The target is a GST N-terminal domain-containing protein from Flustrina.

Target sequence: MAESKDKLVYFNLRARAEATRMLYKVAEKEFVDHRFGSSDEFQNMKPALPFGQVPILETDHGMLSQSNVIARYVAKKLGLVGNDLWEEALHDTVVEASQDCVNTYAVPNIYSWKVFKSTPAPENASELLEAAKNKWVKVLNYVESIATGRGKKYIIGGYAWACGMLVVCCNAILQSRMS

Starting minibinder: GKDEVRALAERAKRFLRRAIGEGKAARFVRRIDEKAGLIETSPAAFLPALLLILLEASRFIEREEYLEEYQDLAEDVVILEDKEGLRERREANQ

In silico complex, binder last:
């Protein structure tokens, strides 16, 4: 029986799929990186999606949704998580703290504002960017302290770091003039 | 390996000088150099420090092509950190 490749389905942009793409790249494992050719393609697929959203990962076990869940699944499958329960919990801490930056303190509607251009800039975009940056600085300081203060030389678990890239991407988009 | 991390640090310094100018880049380049000793003892600690410096410097990047390059650089820093960790784990298990 031939083994099928995982198929990641998302738009043609980094955003919430990039963490998972990076995990496959780190492990040097092949996968199908399916990027929608049009919004019509997404709309046609949407009724079959578990929550009407992407990314999703198609596997031989079925379809998995929720970007952080997908990244964690892939990281575990590819041997990219910590070696014990505590180290896995520390990785999850980084993921959750990074998500807080994106969901609570990052610039809301940044993709609709800067990428899709369907909504206006938030009234206090610069203040929201500063808040998100400060939160991400705390996450990076936390990671650095784990790497040096506990005798570990590095952090394994690419989904923790890849999810943090959302803050980097949000910062870059906000600074962009887009024209 | 450590040579790849050193090369990445040099790439980051060159990028900052181009993207925000030598004047503004000088303090960030100095901070990268101050952290570069970690490459020999704790590459895992250096790469997050490099990300922090890049994030702080990014507010001075004004041109679109440099913001795209900034994202590529940040991803490569993350990928290298994970690849170095994976390699070291595999070597420990042999």
């Amino acid at each position: 029986m031939a083994e099928s490749k995982d198929k990641l389905v998302y738009f043609n942009l980094r955003a919430r799929a990039e963490a998972t793409r990076m995990l496959y790249k780190v492990a040097e494992k092949e996968f199908v990186d399916h990027r929608f050719g049009s919004s019509d393609e997404f709309q046609n697929m949407k009724p079959a999606l578990p929550f009407g959203q992407v990314p999703i990962l198609e596997t031989d076990h079925g379809m998995l949704s929720q970007s952080n869940v997908i990244a964690r699944y892939v990281a575990k499958k590819l041997g990219l998580v910590g070696n014990d329960l505590w180290e896995e919990a520390l990785h999850d801490t980084v993921v959750e703290a990074s998500q807080d930056c994106v969901n609570t303190y990052a610039v809301p509607n940044i993709y609709s504002w800067k990428v899709f251009k369907s909504t206006p800039a938030p009234e206090n975009a610069s203040e929201l960017l500063e808040a998100a940056k400060n939160k991400w600085v705390k996450v990076l300081n936390y990671v650095e302290s784990i790497a040096t203060g506990r005798g570990k030389k590095y952090i394994i678990g690419g989904y923790a770091w890849a999810c943090g890239m959302l803050v980097v991407c949000c910062n870059a988009i906000l600074q962009s003039r887009m024209s | 390996g450590k040579d790849e991390v050193r090369a990445l640090a040099e790439r980051a310094k060159r990028f900052l000088r181009r993207a925000i100018g030598e004047g503004k880049a000088a303090r960030f380049v100095r901070r990268i150099d101050e952290k570069a000793g970690l490459i020999e003892t704790s590459p895992a600690a250096f790469l997050p420090a490099l990300l922090l410096i890049l994030l702080e410097a990014s507010r001075f990047i004004e041109r679109e092509e440099y913001l795209e390059e900034y994202q590529d650089l940040a991803e490569d820093v993350v990928i290298l950190e994970d690849k170095e960790g994976l390699r070291e784990r595999r070597e420990a298990n042999q």

Every structure and every change in binding we discuss is predicted by computation, not measured.

## Mutant 1: P48F

The binder with P48F is predicted to outbind the starting design. On binder helix 3, Pro48 only grazes target Val143 and Glu144, whereas phenylalanine rests against target Val143, Ala147, Tyr154 and Ile155. Longer reach, or relief from proline in a helix, may outweigh the contacts lost elsewhere with target Leu140 and Glu130. This becomes our template, the best design so far, on which we build.

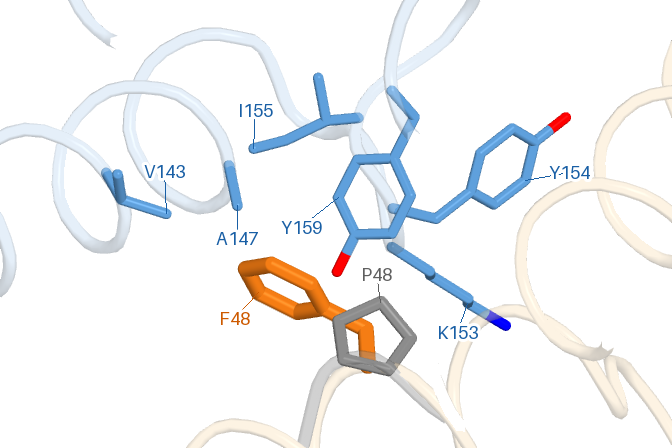
P48F, overlaid in the new pose near target Val143, Ala147 and Tyr154, with the old side chain gray, the new orange and target residues blue. These views use one predicted model apiece and draw its polar contacts as dashes; the text counts only contacts that most of the models share.

## Mutant 2: R59D and D82G

Under R59D and D82G, predicted binding is better. On helix 3, Asp59 keeps the backbone hydrogen bond to target Arg177 and adds salt bridges to target Lys133 and Arg177. On helix 4, Gly82 gives up aspartate's packing on target Val26 and Ala160 and its hydrogen bond to the latter. Matching charges could explain the gain, but we cannot separate the substitutions. Both enter the template.

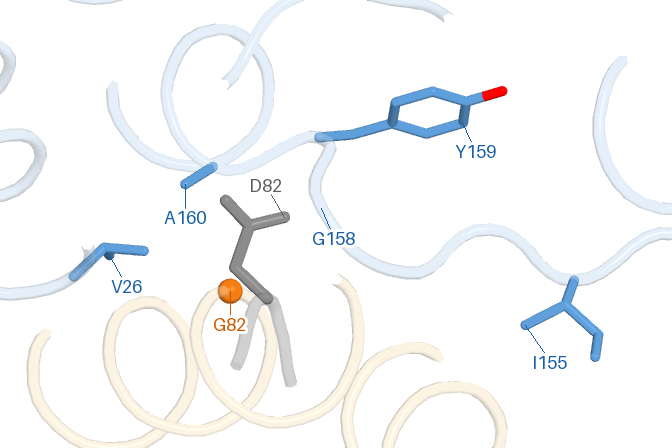
D82G beside target Val26, Gly158 and Ala160.

## Mutant 3: Y70H and G85Q

Together, Y70H and G85Q are strongly unfavorable for predicted binding. In the template's helix 4, Tyr70 lies against target Cys170 and Leu174, while Gly85 skims target Gly157 and Gly158. The mutant cannot be placed reliably on the target, so we have no new contacts to interpret. We keep the template.

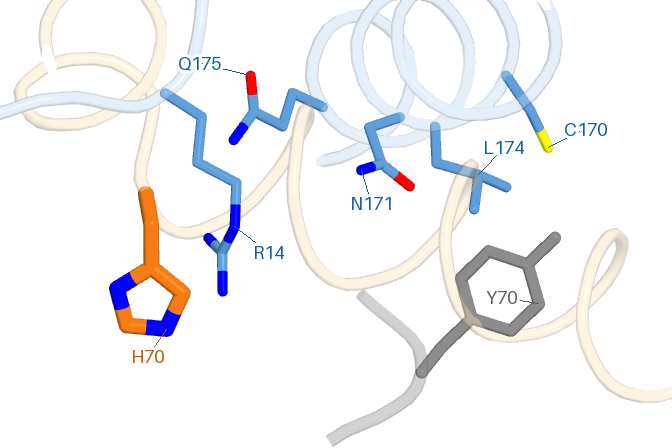
Y70H, laid onto the template's pose, near target Cys170 and Leu174.

## Mutant 4: L51M and I61W

Modelling places L51M with I61W below the template. Binder residue 51, on helix 3, moves from target Cys163 to Leu140. Binder loop residue 61, formerly just brushing target Arg177, now leans on target Leu174. The binder shifts, and its Leu55 leaves target Leu140, Leu166 and Cys170. Either substitution could be responsible, and neither is kept.

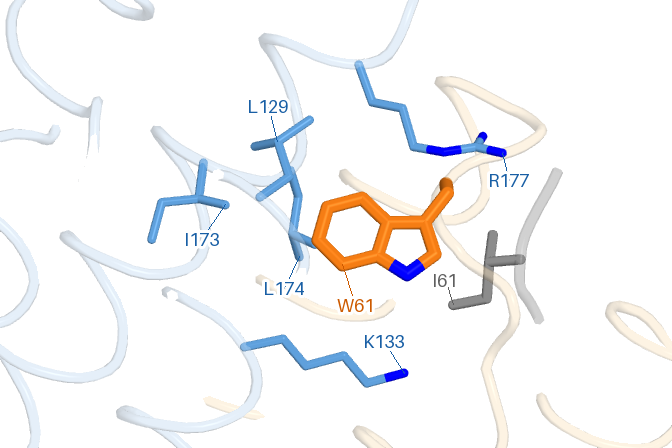
I61W, overlaid in the new pose, near target Leu174 and Arg177.

## Mutant 5: F48Y and E68D

Think of F48Y with E68D as roughly neutral for predicted binding. Binder Tyr48 still meets target Val143 and Cys163, though no longer Ile156. On helix 4, Asp68 preserves the salt bridge to target Arg14. Both substitutions conserve the chemistry, which probably explains the tie. The template stands.

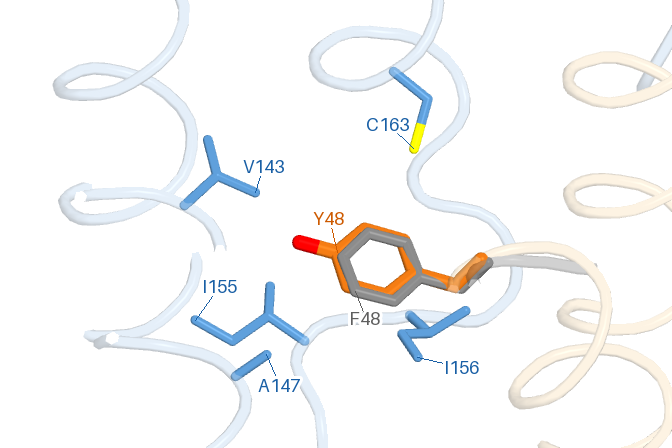
F48Y among target Val143, Ile156 and Cys163.

## Mutant 6: D59Q and G85Y

The binder with D59Q and G85Y is expected to roughly match the template. Its Gln59 loses the salt bridges to target Lys133 and Arg177, while its Tyr85 settles against target Gly157 and Gly158 and hydrogen-bonds to Asn83 of the target. A gain may cancel a loss, or neither may matter much. We carry neither forward.

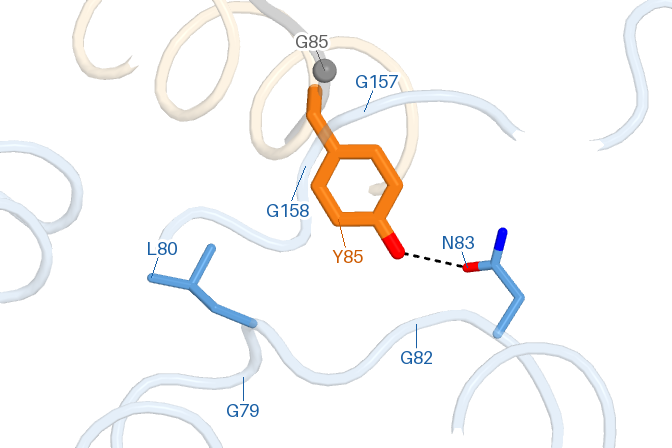
G85Y beside target Asn83, Gly157 and Gly158.

## Mutant 7: E68W

Under E68W, modelled binding is worse. Binder Glu68 forms a salt bridge with target Arg14, which the bulky, uncharged tryptophan hardly reaches, and the binder shifts. Since aspartate is tolerated in mutant 5, we can infer that negative charge is useful here. Glu68 stays.

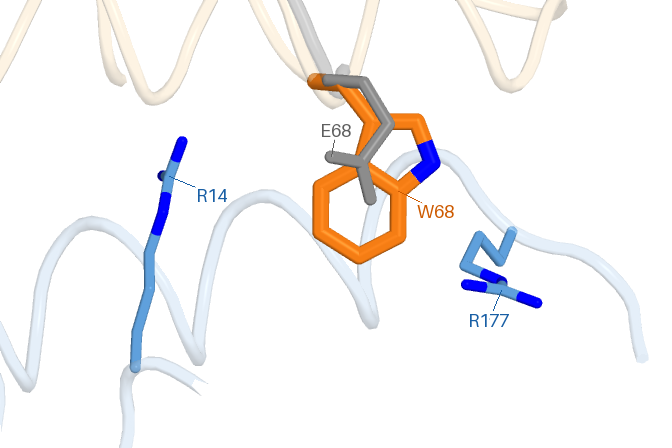
E68W with target Arg14 and Arg177.

## Mutant 8: I61Q and G85Y

The pairing of I61Q and G85Y is highly unfavorable for computed binding. Binder residue 61 swaps a faint contact with target Arg177 for one with Met178. Binder Tyr85 again hydrogen-bonds to target Asn83 and also reaches target Leu80 and Tyr154, in a shifted pose. Because G85Y appears in a neutral mutant, suspicion falls on losing Ile61, although the partner substitutions differ and its sparse contacts offer no explanation. The template is unchanged.

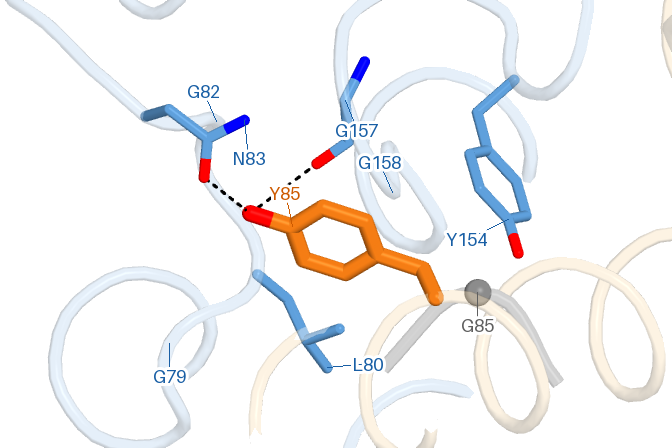
G85Y near target Leu80, Asn83 and Tyr154.

## Mutant 9: F48I and D72Q

The prediction puts F48I with D72Q about level with the template. Binder Ile48 holds on to target Val143, trading target Ile156 and Cys163 for Leu140 and Glu144 as the pose moves. On helix 4, Gln72 loses aspartate's salt bridge to target Arg14. That bridge seems dispensable, unless the repacking compensates. Neither substitution is adopted.

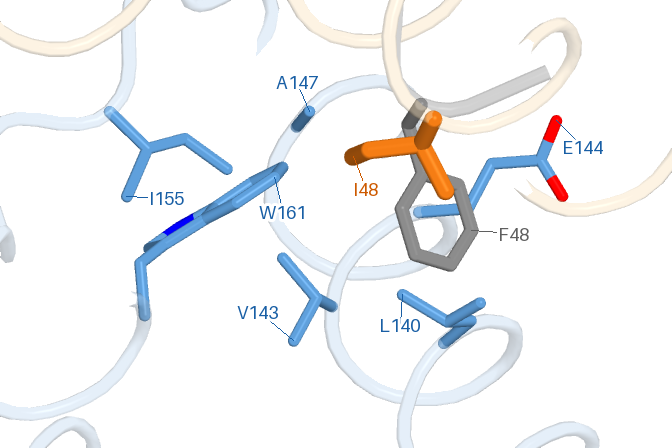
F48I, overlaid in the new pose, near target Leu140, Val143 and Glu144.

## Mutant 10: F48E

Think of F48E as an essentially neutral substitution in the model. Binder Glu48 leaves target Val143 and Cys163, but lies along target Tyr154, Ile155 and Ile156, hydrogen-bonding to the backbone of both isoleucines. Polar contacts can apparently stand in for the ring's packing. We keep Phe48.

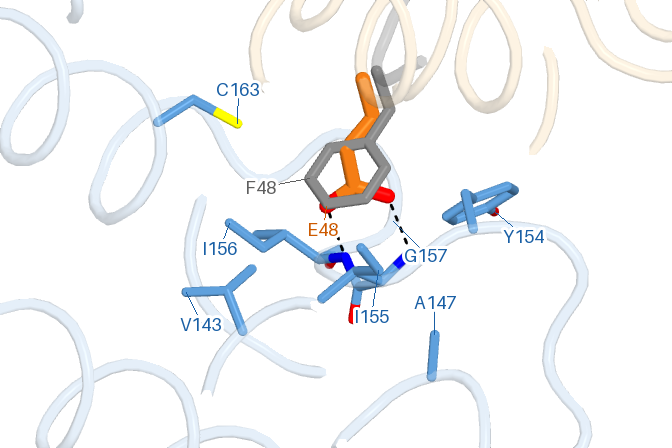
F48E alongside target Tyr154, Ile155 and Ile156.

## Mutant 11: R63W

The binder with R63W about matches the template in predicted binding. In a binder loop, Arg63 scarcely meets target Met178, while tryptophan presses against target Leu174 and Met178. The added hydrophobic contact brings no clear benefit, for reasons the contacts don't reveal. Arg63 remains.

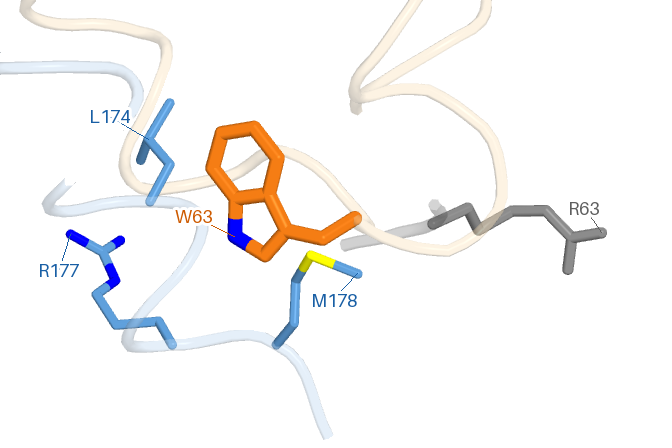
R63W near target Leu174 and Met178.

## Mutant 12: L67R

Under L67R, computed binding is essentially unaffected. On helix 4, Leu67 sits against target Leu174 and Gln175, and arginine reaches target Met178 instead. Its long chain may simply exchange one modest contact for another. We stay with the template.

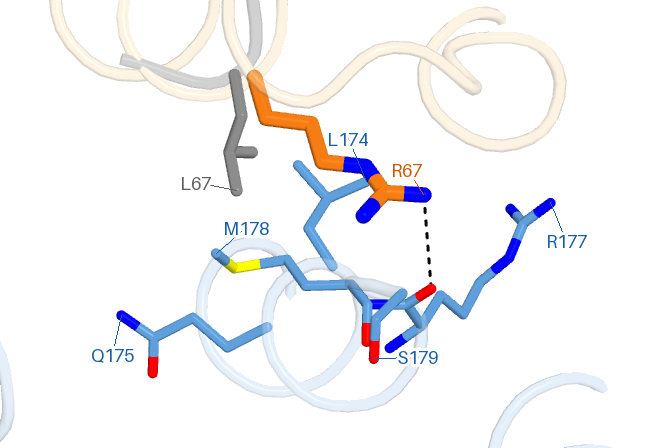
L67R near target Leu174, Gln175 and Met178.

## Mutant 13: I79W

I79W is very unfavorable for predicted binding. On helix 4, both side chains contact target Met22, Lys25 and Val26, but with tryptophan the binder shifts, and its Leu51 and Leu55 lose hydrophobic partners. The likely reading is that this site fits isoleucine and accommodates a large ring poorly. We retain Ile79.

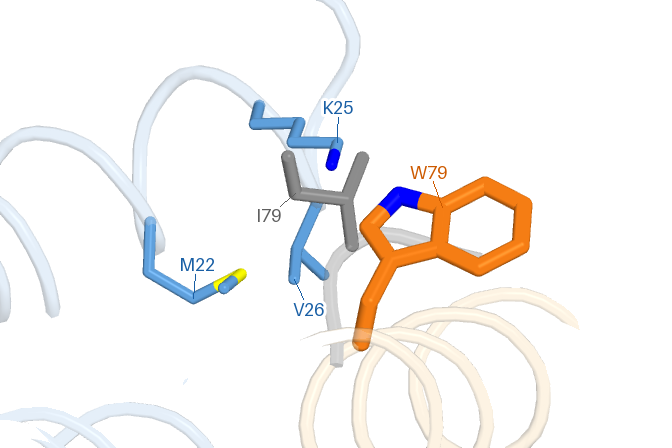
I79W against target Met22, Lys25 and Val26.

## Mutant 14: Q71D and K83I

Computation ranks Q71D with K83I below the template. Both sit on helix 4. Binder Asp71 loses glutamine's hydrogen bond to target Arg14 and only brushes target Asn171. Binder Ile83 still meets target Val26, but cannot make lysine's salt bridge to target Glu28. Either polar loss could explain the decline, and we keep neither substitution.

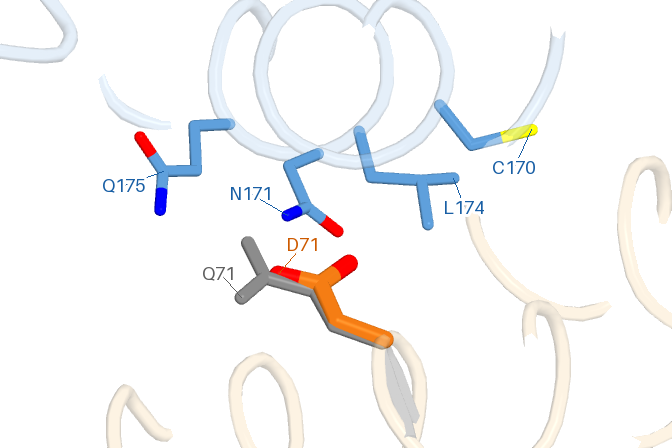
Q71D, overlaid in the new pose, near target Asn171 and Leu174.

## Mutant 15: Y70F

Think of Y70F as close to neutral for predicted binding. The ring still lies on target Cys170 and Leu174, so the hydroxyl appears unnecessary. The pose shifts, parting binder Leu51 from target Cys163 and binder Leu55 from target Leu140 and Leu166. We see those same losses in several poorer mutants, so they alone cannot explain a decline. The template holds.

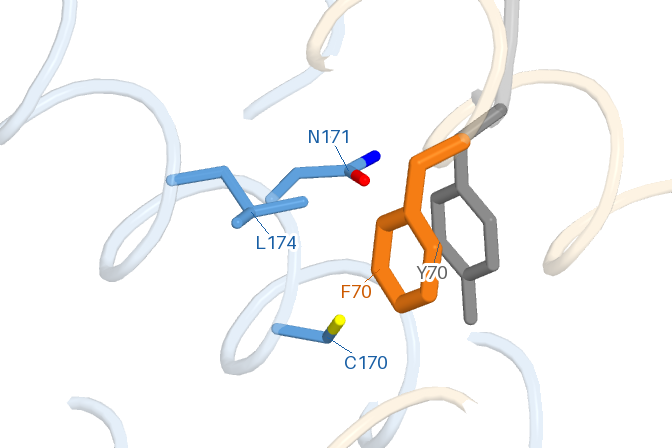
Y70F beside target Cys170, Asn171 and Leu174.

## What the target wants

Our best design is mutant 2, carrying P48F, R59D and D82G. It is predicted to bind far better than the start, with a confidently modelled interface.

Final sequence: GKDEVRALAERAKRFLRRAIGEGKAARFVRRIDEKAGLIETSPAAFLFALLLILLEASDFIEREEYLEEYQDLAEDVVILEGKEGLRERREANQ

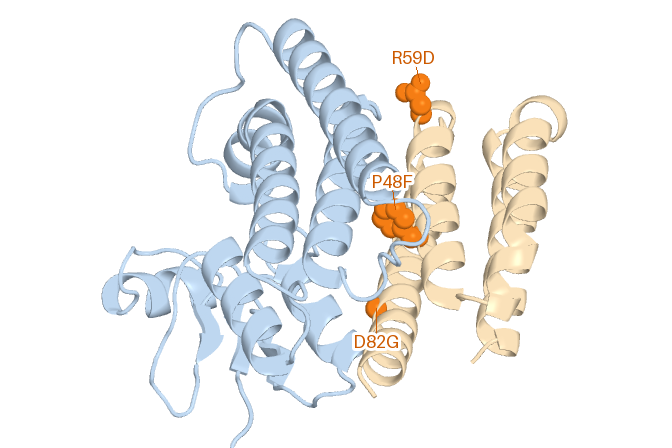
The final complex, with the target pale blue, the binder pale orange and the side chains that differ from the start as orange spheres.

The predictions favor a binder that lays helices 3 and 4 across the target's hydrophobic surface. Binder Leu51, Leu55 and Val78 contribute packing, with an aromatic ring at binder position 70 against target Cys170 and Leu174, and isoleucine at 79 against target Met22 and Val26. At binder position 48, replacing proline with phenylalanine is the only gain we can isolate. Glutamate does about as well, as do tyrosine and isoleucine in paired substitutions, so a ring seems optional.

Around that packing, the predictions favor an acidic binder residue 68 facing target Arg14. Paired substitutions give more tentative support to binder Asp59 with Gly82, and to keeping binder Ile61, Gln71 and Lys83. They argue against tryptophan at 68 or 79 and against combining His70 with Gln85, and they show no clear reward for new contacts with target Met178.